# Redesigning a helical minibinder against the UPF0235 protein GGD90_000738

The starting design was an 86-residue helical minibinder, modelled against the bacterial UPF0235 protein GGD90_000738. All structures and changes in binding described here came from computation, not measurement.

Target sequence: MAEWLDAVAGGCLLTLHIQPGAKKSEVVGVHGDALKIRLAAPPVDGRANEALIAFLATRLGLPKSALTLKSGQSSRRKRIEVSGAPADAESRLLGG

Starting design: SEEEEELERLLEEAEEEAESYASRLAAEHEVEGFEEYAEEREQEFVEALRESGKVSDVYYYLEDMEDIYEDLLEEYQEELEEEAEQ

Computed backbone of the complex, before any changes:
């Protein structure tokens, strides 16, 4: 089980390291105990958070409403709770 | 207002710091064209930060700037490698 993915009741909790300002959104790889994600969004809190949720929802095959930012509103280190996370969530995020 | 003046001061500081980081990275890695690439991206960031109007966003940008520009260099180098492989 990856350090950046914790099982919780009804889903999972993702620990992420976010880098805005990228040309395209992509998963970079493991960064400490987090998963590093480059986001195609300017370094503006609301824009980055919206882009992050949209990116993850697409990769996991879920509606945006299934994802909730639990911590890190204004931080590179963010935690997102995923309701109804698929069993292959880890491979979907890493397999790109 | 005082907040608007603070925002513009911080944006000016951010532009100077970004130019300095891009110049150092281009020289250290001997990558031609990176300073121009970084300048275009920097102008996009400043525009978004000014539109946001939040001083906290500029502080966040300044705090993370080294990491942001190192990632920009990596992206630029990947583009150069892709072009060379054609």
């Amino acid at each position: 089980m990856a350090e950046w993915l914790d099982a919780v009741a009804g889903g999972c909790l993702l620990t992420l390291h976010i880098q805005p300002g990228a040309k395209k959104s992509e998963v970079v790889g493991v960064h400490g105990d987090a998963l590093k994600i480059r986001l195609a969004a300017p370094p503006v809190d609301g824009r980055a958070n919206e882009a992050l949720i949209a990116f993850l929802a697409t990769r996991l095959g879920l509606p945006k409403s299934a994802l909730t930012l639990k911590s890190g509103q204004s931080s590179r280190r963010k935690r997102i709770e995923v309701s109804g996370a698929p069993a292959d969530a880890e491979s979907r995020l890493l397999g790109g | 207002s005082e907040e608007e003046e603070e925002l513009e001061r911080l944006l000016e500081e951010a532009e100077e710091e970004a130019e300095s980081y891009a110049s150092r990275l281009a020289a250290e890695h001997e990558v031609e064209g990176f300073e121009e690439y970084a300048e275009e991206r920097e102008q996009e960031f400043v525009e978004a930060l000014r539109e946001s109007g939040k001083v906290s966003d500029v502080y966040y940008y300044l705090e993370d700037m080294e990491d942001i520009y190192e990632d920009l260099l990596e992206e630029y180098q990947e583009e150069l490698e892709e072009e060379a492989e054609q």

The binder lay with its second and third helices across a surface made largely of target loops. On helix 2, Arg41 hydrogen-bonded to the backbone of target Gly21 and Ala22, while Phe45 rested on target Gly21 and Pro43. Binder Ala48 met target Pro42, and binder Leu49 and Ser52 lay against target Val44.

On helix 3, Asp57 hydrogen-bonded to the backbone of target Asp45, Tyr60 touched target Ser74, and Tyr61 sat on target Pro43. Further along, the binder's acidic side chains paired with target Arg76, Lys36, Arg38 and Lys23. This was the first working design, the best so far against which a candidate was compared.

## Candidate 1

Changing binder Phe45 to Val and Asp64 to Gly gave a predicted loss. The candidate could not be placed reliably on the target, so only the old contacts offered clues. Valine lacks the ring that had covered target Gly21 and Pro43, while glycine cannot form the salt bridge to target Arg76 and tends to loosen a helix. The starting design stayed in place.

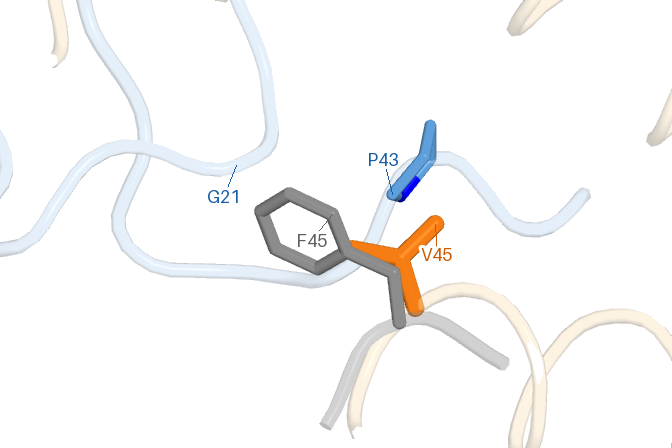
Binder Phe45 to Val beside target Gly21 and Pro43, with the old side chain gray, the new one orange and target residues blue. Here and below, any dashes link polar atoms that lie close in one sampled model; the text goes by what most predictions agree on, which may be fewer bonds.

## Candidate 2

With Asp67 changed to Glu and Asp71 to Asn, the binder was predicted to bind more tightly. Asp67 had paired with target Arg76; the longer glutamate instead hydrogen-bonded to target His17, lay against Gln19 and formed a salt bridge with Lys36. Binder position 71 left target Gln19 and Lys36 for a hydrogen bond to Arg38.

The pair may have shared out this polar patch more comfortably, although neither substitution was tested alone. Both entered the working design.

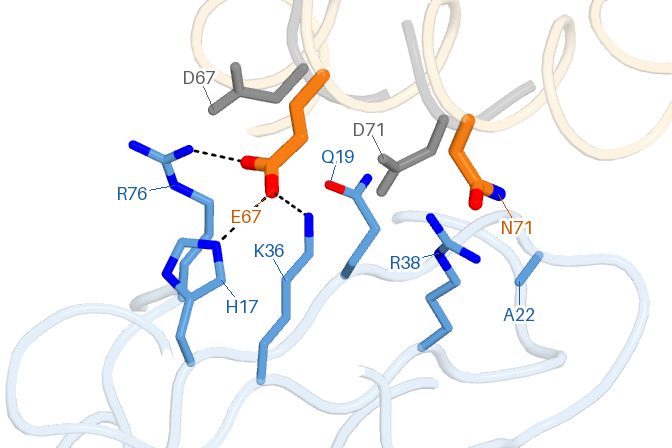
Binder Asp67 to Glu and Asp71 to Asn, with target His17, Gln19, Lys36, Arg38 and Arg76.

## Candidate 3

A binder carrying Phe45 to Leu, Glu74 to Leu and Glu75 to His came out far behind in the prediction. No dependable bound structure emerged. The substitutions removed the ring over target Gly21 and Pro43, the charge that paired with target Arg38, and the carboxylate that bonded to the backbone of target Lys23. Any of these could have mattered.

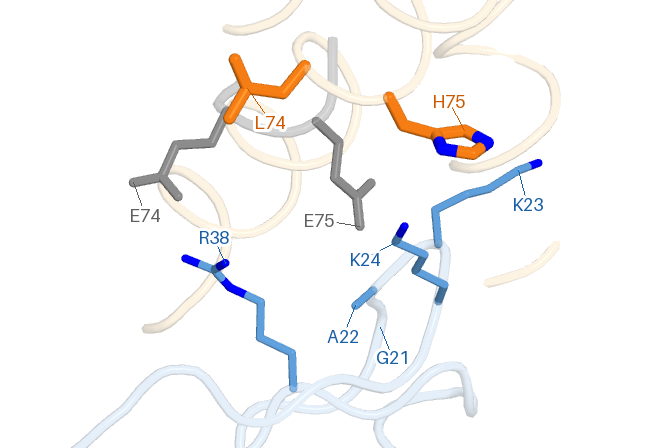
Binder Glu74 to Leu and Glu75 to His near target Ala22, Lys23 and Arg38.

## Candidate 4

Predicted affinity was lower after binder Arg41 was changed to Met and Leu49 to Val. Methionine lay against target Lys23 but could not donate arginine's hydrogen bond to the backbone of target Gly21, a plausible cost. Binder position 49 only grazed target Pro43 and Val44 in either form. Elsewhere, binder Glu67 lost its hydrogen bond to target His17, and binder Glu79 its salt bridge to target Lys23.

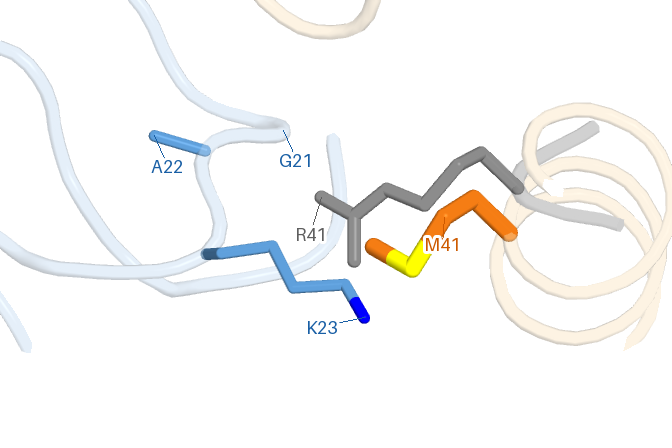
Binder Arg41 to Met alongside target Gly21, Ala22 and Lys23.

## Candidate 5

Changing binder Tyr60 to Phe and Asp64 to Ala gave a large predicted gain. In the working design, the tyrosine had rested on target Ser75 and Arg76. Phenylalanine kept these contacts and also settled among target Pro20, Pro43, Val44, Asp45, Ala48 and Ser74. Binder Ala64 gave up the salt bridge to target Arg76 but still touched that residue, and both it and binder Ile68 now met target Pro20.

Hydroxyl and carboxylate groups are costly to bury without partners, so shedding them probably let helix 3 sit closer to this partly nonpolar surface. Both substitutions were carried forward, with their separate shares unknown.

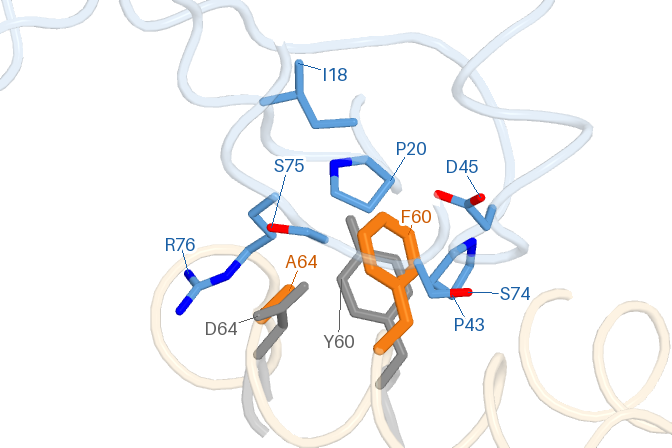
Binder Tyr60 to Phe and Asp64 to Ala, with target Pro20, Pro43, Asp45, Ser74, Ser75 and Arg76.

## Candidate 6

With Ala64 changed to Asp and Asn71 to Asp, the binder was predicted to bind much more weakly. The restored aspartates formed salt bridges, from binder position 64 to target Arg76 and from position 71 to target Lys36 and Arg38. However, binder Asp64 left target Pro20, and binder Phe60 came away from target Pro20, Pro43 and Val44. The added charge pairs apparently could not make up for the lost nonpolar contact.

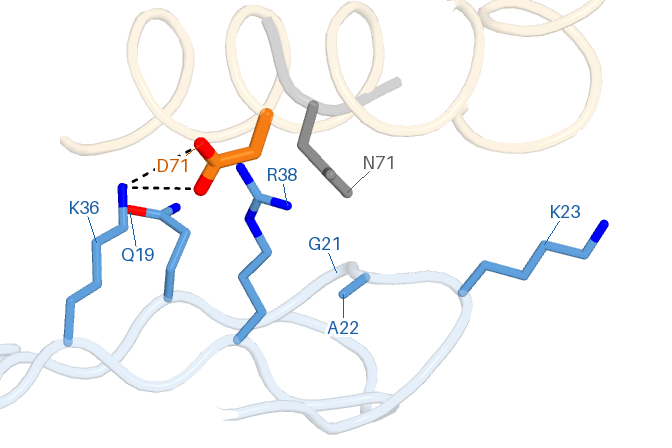
Binder Asn71 to Asp near target Gln19, Lys36 and Arg38.

## Candidate 7

The binder substitutions Asp57 to Glu, Ile68 to Val and Glu74 to Trp came out behind in the prediction. Glu57 kept the hydrogen bond to the backbone of target Asp45. The shorter Val68 lost isoleucine's close fit against target Pro20 and Pro43, and Trp74 replaced a salt bridge to target Arg38 with only glancing contact. Those losses seemed the likelier causes.

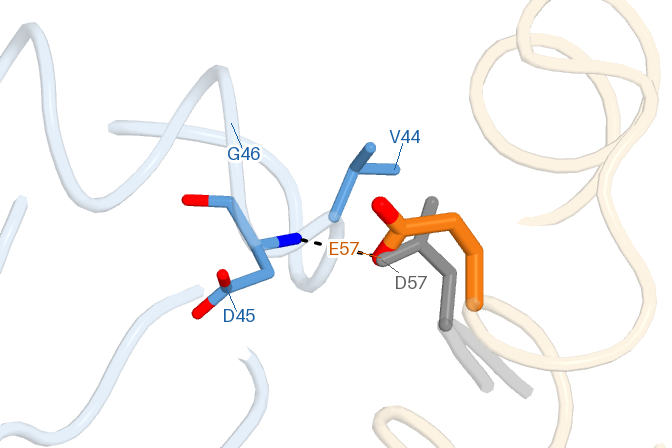
Binder Asp57 to Glu beside target Val44, Asp45 and Gly46.

## Candidate 8

Binder Leu49 to Ile, Ala64 to Tyr and Glu75 to Val together produced a large predicted loss. Tyr64 reached target Ile18 and hydrogen-bonded to the backbone of target Arg76, but binder Phe60 lost touch with target Pro20 and Ser75, suggesting that the new ring crowded it. Ile49 only brushed target Val44, and Val75 could not keep the hydrogen bond to the backbone of target Lys23.

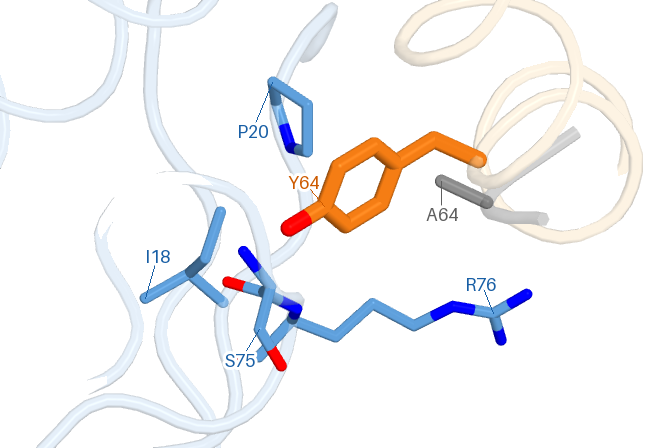
Binder Ala64 to Tyr with target Ile18, Pro20, Ser75 and Arg76.

## Candidate 9

After binder Ala48 was changed to Trp, Leu49 to Val and Glu67 to Tyr, predicted affinity was far lower. The modelled complex was too uncertain to interpret. Tryptophan may have been too large for the place where alanine met target Pro42, and tyrosine lacked the charge that had paired binder Glu67 with target Lys36 and Arg76.

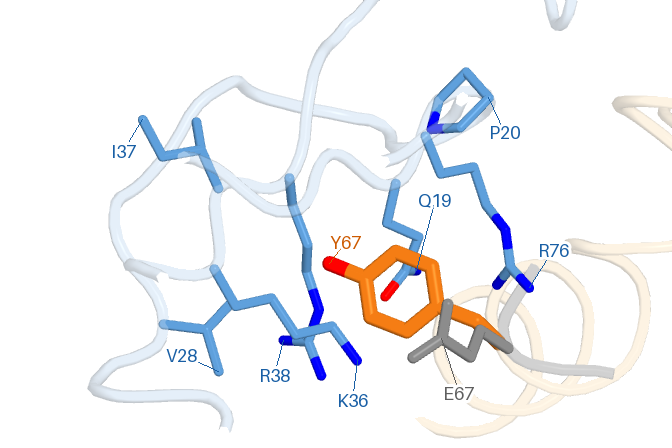
Binder Glu67 to Tyr, overlaid on the working design's pose, near target Gln19, Lys36, Arg38 and Arg76.

## Candidate 10

A binder carrying Glu6 to Leu, Glu15 to Ser and Glu63 to Asp came out ahead in the prediction. Position 63 already hydrogen-bonded through its backbone to target Arg76, and the shorter aspartate added a salt bridge to the same residue. That was the most visible explanation. Binder positions 6 and 15, on helix 1, made no lasting contact with the target before or after, though an effect through the binder's fold remained possible. All three substitutions joined the working design.

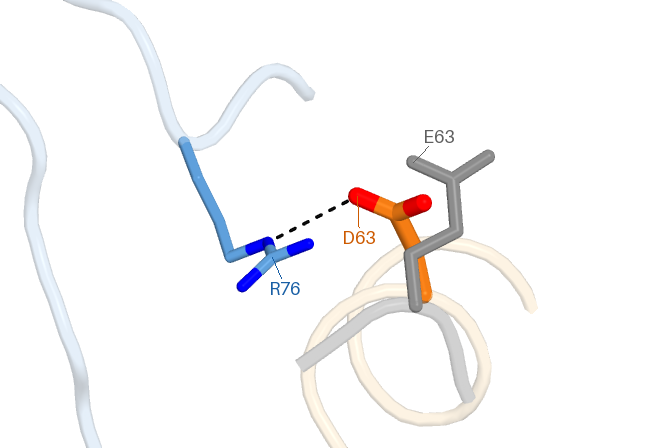
Binder Glu63 to Asp beside target Arg76.

## Candidate 11

With Phe45 changed to Leu, Ala48 to Arg and Ile68 to Val, the binder was predicted to bind far more weakly. Its position on the target was unresolved. Leucine and valine offered less surface for covering the target's prolines, while arginine put a long, charged side chain where alanine had met target Pro42. Together they probably spoiled the nonpolar fit.

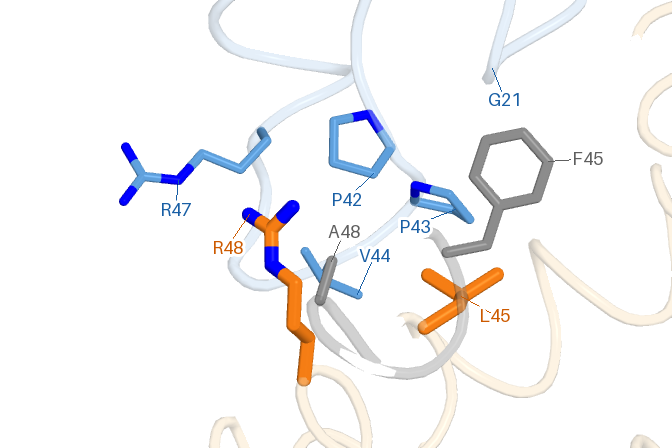
Binder Phe45 to Leu and Ala48 to Arg, with target Gly21, Pro42, Pro43, Val44 and Arg47.

## Candidate 12

Changing binder Phe60 to His and Glu75 to Lys led to a large predicted loss. There was no trustworthy bound arrangement to inspect. Histidine is smaller and more polar than phenylalanine, and probably suited the site by target Pro20, Pro43 and Val44 less well. Lysine could not accept a hydrogen bond from the backbone of target Lys23 and may have been repelled by that residue's charge.

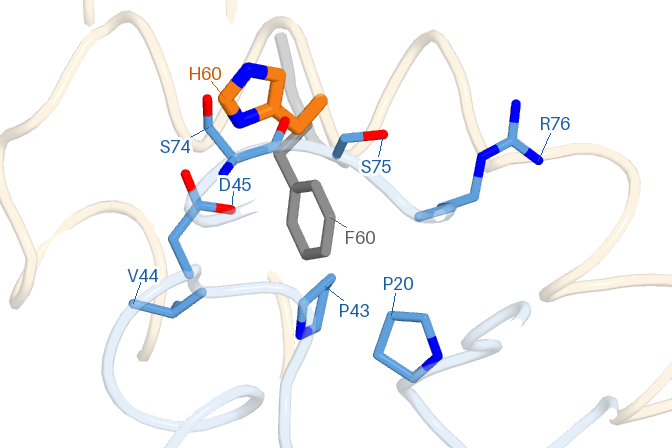
Binder Phe60 to His among target Pro20, Pro43, Val44, Asp45 and Arg76.

## Candidate 13

Binder Phe45 to Ile and Glu74 to Met left predicted affinity much lower. Isoleucine still touched target Pro43 but no longer spanned Gly21 and Pro42, and methionine gave up the salt bridge to target Arg38. Binder Leu49 and Phe60 also slipped off target Val44. The flat ring at binder position 45 may therefore have helped seat the surrounding interface.

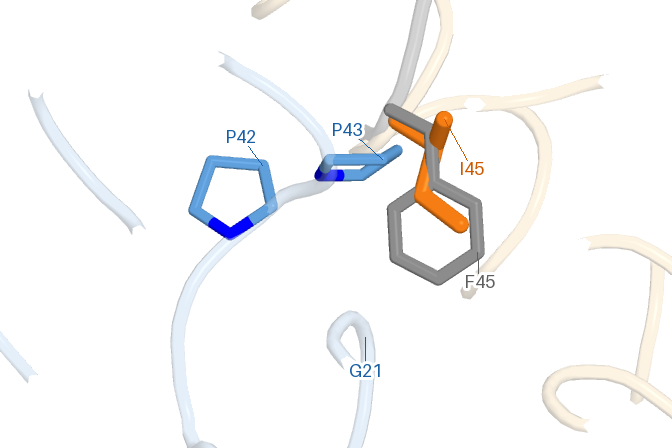
Binder Phe45 to Ile with target Gly21, Pro42 and Pro43.

## Candidate 14

The candidate with binder Glu67 to His and Glu74 to Tyr was predicted to bind more weakly. His67 stayed against target Gln19 and hydrogen-bonded to target Arg76, but lost glutamate's salt bridges and its bond to target His17. Tyr74 found no stable partner in place of target Arg38. This basic part of the target appeared to prefer acidic partners.

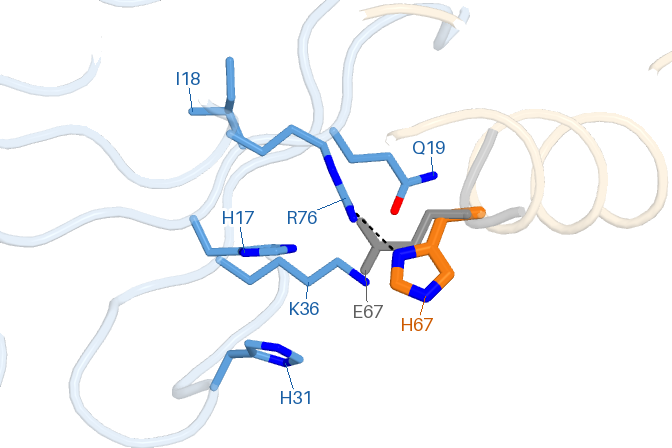
Binder Glu67 to His near target His17, Gln19, Lys36 and Arg76.

## Candidate 15

A binder with Tyr61 to Phe, Leu72 to Ile and Glu75 to Asp came out far behind in the prediction. Position 61 still sat on target Pro43, and position 72 still skimmed target Gly21. Binder Asp75 kept the bond to the backbone of target Lys23 but no longer lay against that residue, and binder Ala64 lost target Pro20. These modest shifts did not explain so large a drop.

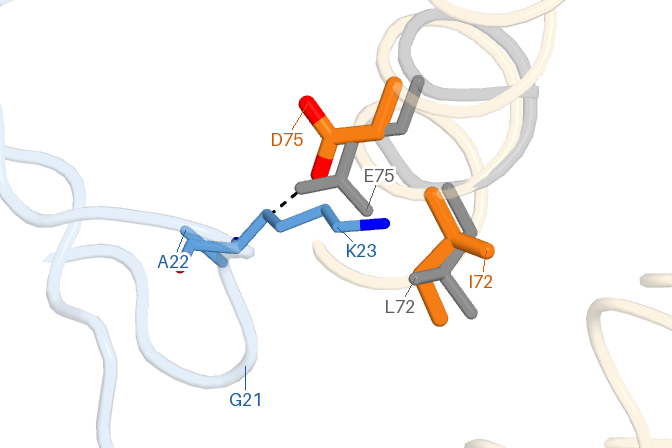
Binder Glu75 to Asp and Leu72 to Ile beside target Gly21, Ala22 and Lys23.

## Candidate 16

Binder Phe45 to Arg and Ser52 to Trp brought a large predicted loss. The model did not settle on a binding mode. Arginine would have put a charge where the ring had covered target Pro42 and Pro43, and tryptophan may not have fitted where the small serine met target Val44.

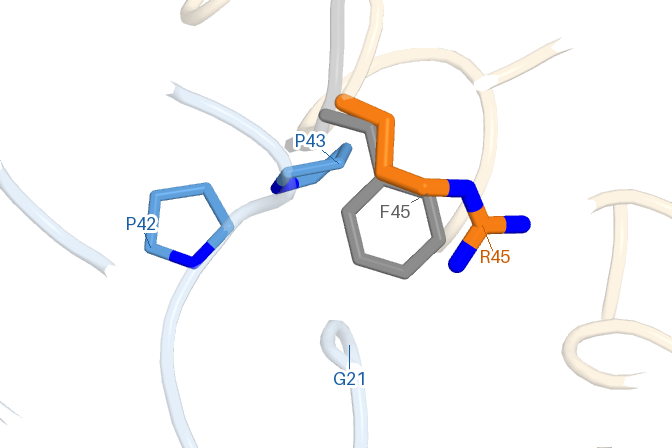
Binder Phe45 to Arg near target Gly21, Pro42 and Pro43.

## Candidate 17

When binder Phe45 was changed to Trp, Asp57 to Gln and Ala64 to Leu, predicted affinity was much lower. Each new side chain kept its predecessor's partners, and Gln57 added a hydrogen bond to target Asp45. Yet binder Phe60 lost target Arg76, and binder Ile68 lost target Pro20. Extra bulk may have propped the helices away from the surface, though the contacts explained the result only in part.

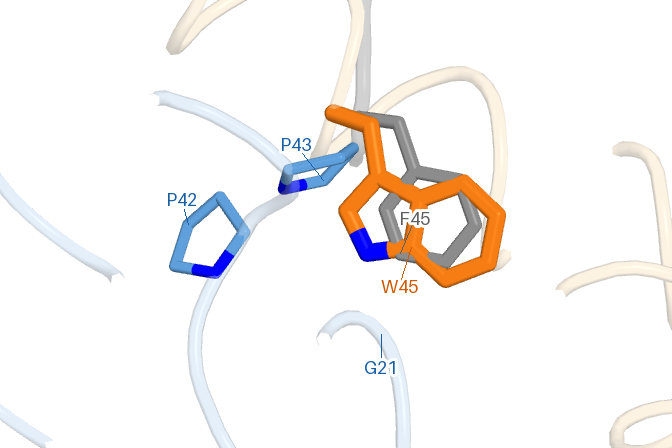
Binder Phe45 to Trp alongside target Gly21, Pro42 and Pro43.

## Candidate 18

With Ala48 changed to Tyr, Ser52 to Trp and Glu67 to Gln, the binder was predicted to bind far more weakly. No reliable complex was obtained. Large rings replaced the small side chains facing target Pro42 and Val44, possibly obstructing helix 2. Glutamine kept glutamate's length but lacked the charge for salt bridges to target Lys36 and Arg76. The working design was unchanged.

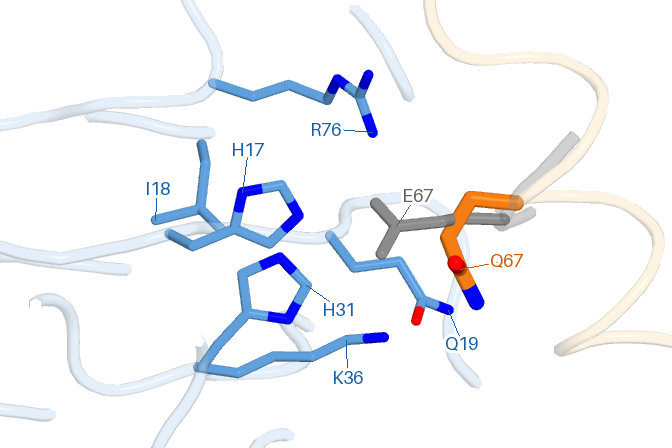
Binder Glu67 to Gln, overlaid on the working design's pose, with target His17, Gln19, Lys36 and Arg76.

## The final design and what the target favored

Candidate 10 was the best design overall and was predicted to bind much more tightly than the start. It carried Glu6 to Leu, Glu15 to Ser, Tyr60 to Phe, Glu63 to Asp, Asp64 to Ala, Asp67 to Glu and Asp71 to Asn.

Final design: SEEEELLERLLEEASEEAESYASRLAAEHEVEGFEEYAEEREQEFVEALRESGKVSDVYFYLDAMEEIYENLLEEYQEELEEEAEQ

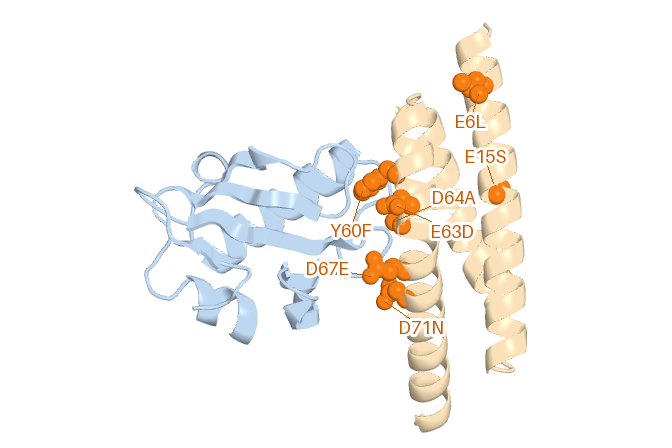
The whole final complex, with the target pale blue, the binder pale orange and side chains that differ from the start as orange spheres.

Because substitutions always came in groups, preferences at single positions remained inferences. Above all, the predictions favored a close nonpolar fit over target Pro20, Pro42, Pro43 and Val44. On the binder, that meant phenylalanine at positions 45 and 60, alanine at 64 and isoleucine at 68, supported by Leu49, Tyr61 and small side chains at 48 and 52.

Around this core, the predictions favored polar groups of suitable reach. Binder Asp63 paired with target Arg76, binder Glu67 with target His17, Lys36 and Arg76, and binder Asn71 and Glu74 with target Arg38. Binder Arg41, Asp57 and Glu75 hydrogen-bonded to the target's loop backbone at Gly21, Asp45 and Lys23, respectively.

The predictions argued against replacing binder Phe45, putting a polar ring at position 60, adding bulk at 48, 52 or 64, or removing the acids at 67, 74 and 75. They also disfavored designs that gained a salt bridge or hydrogen bond while loosening the fit of binder Phe60 among the target's loops.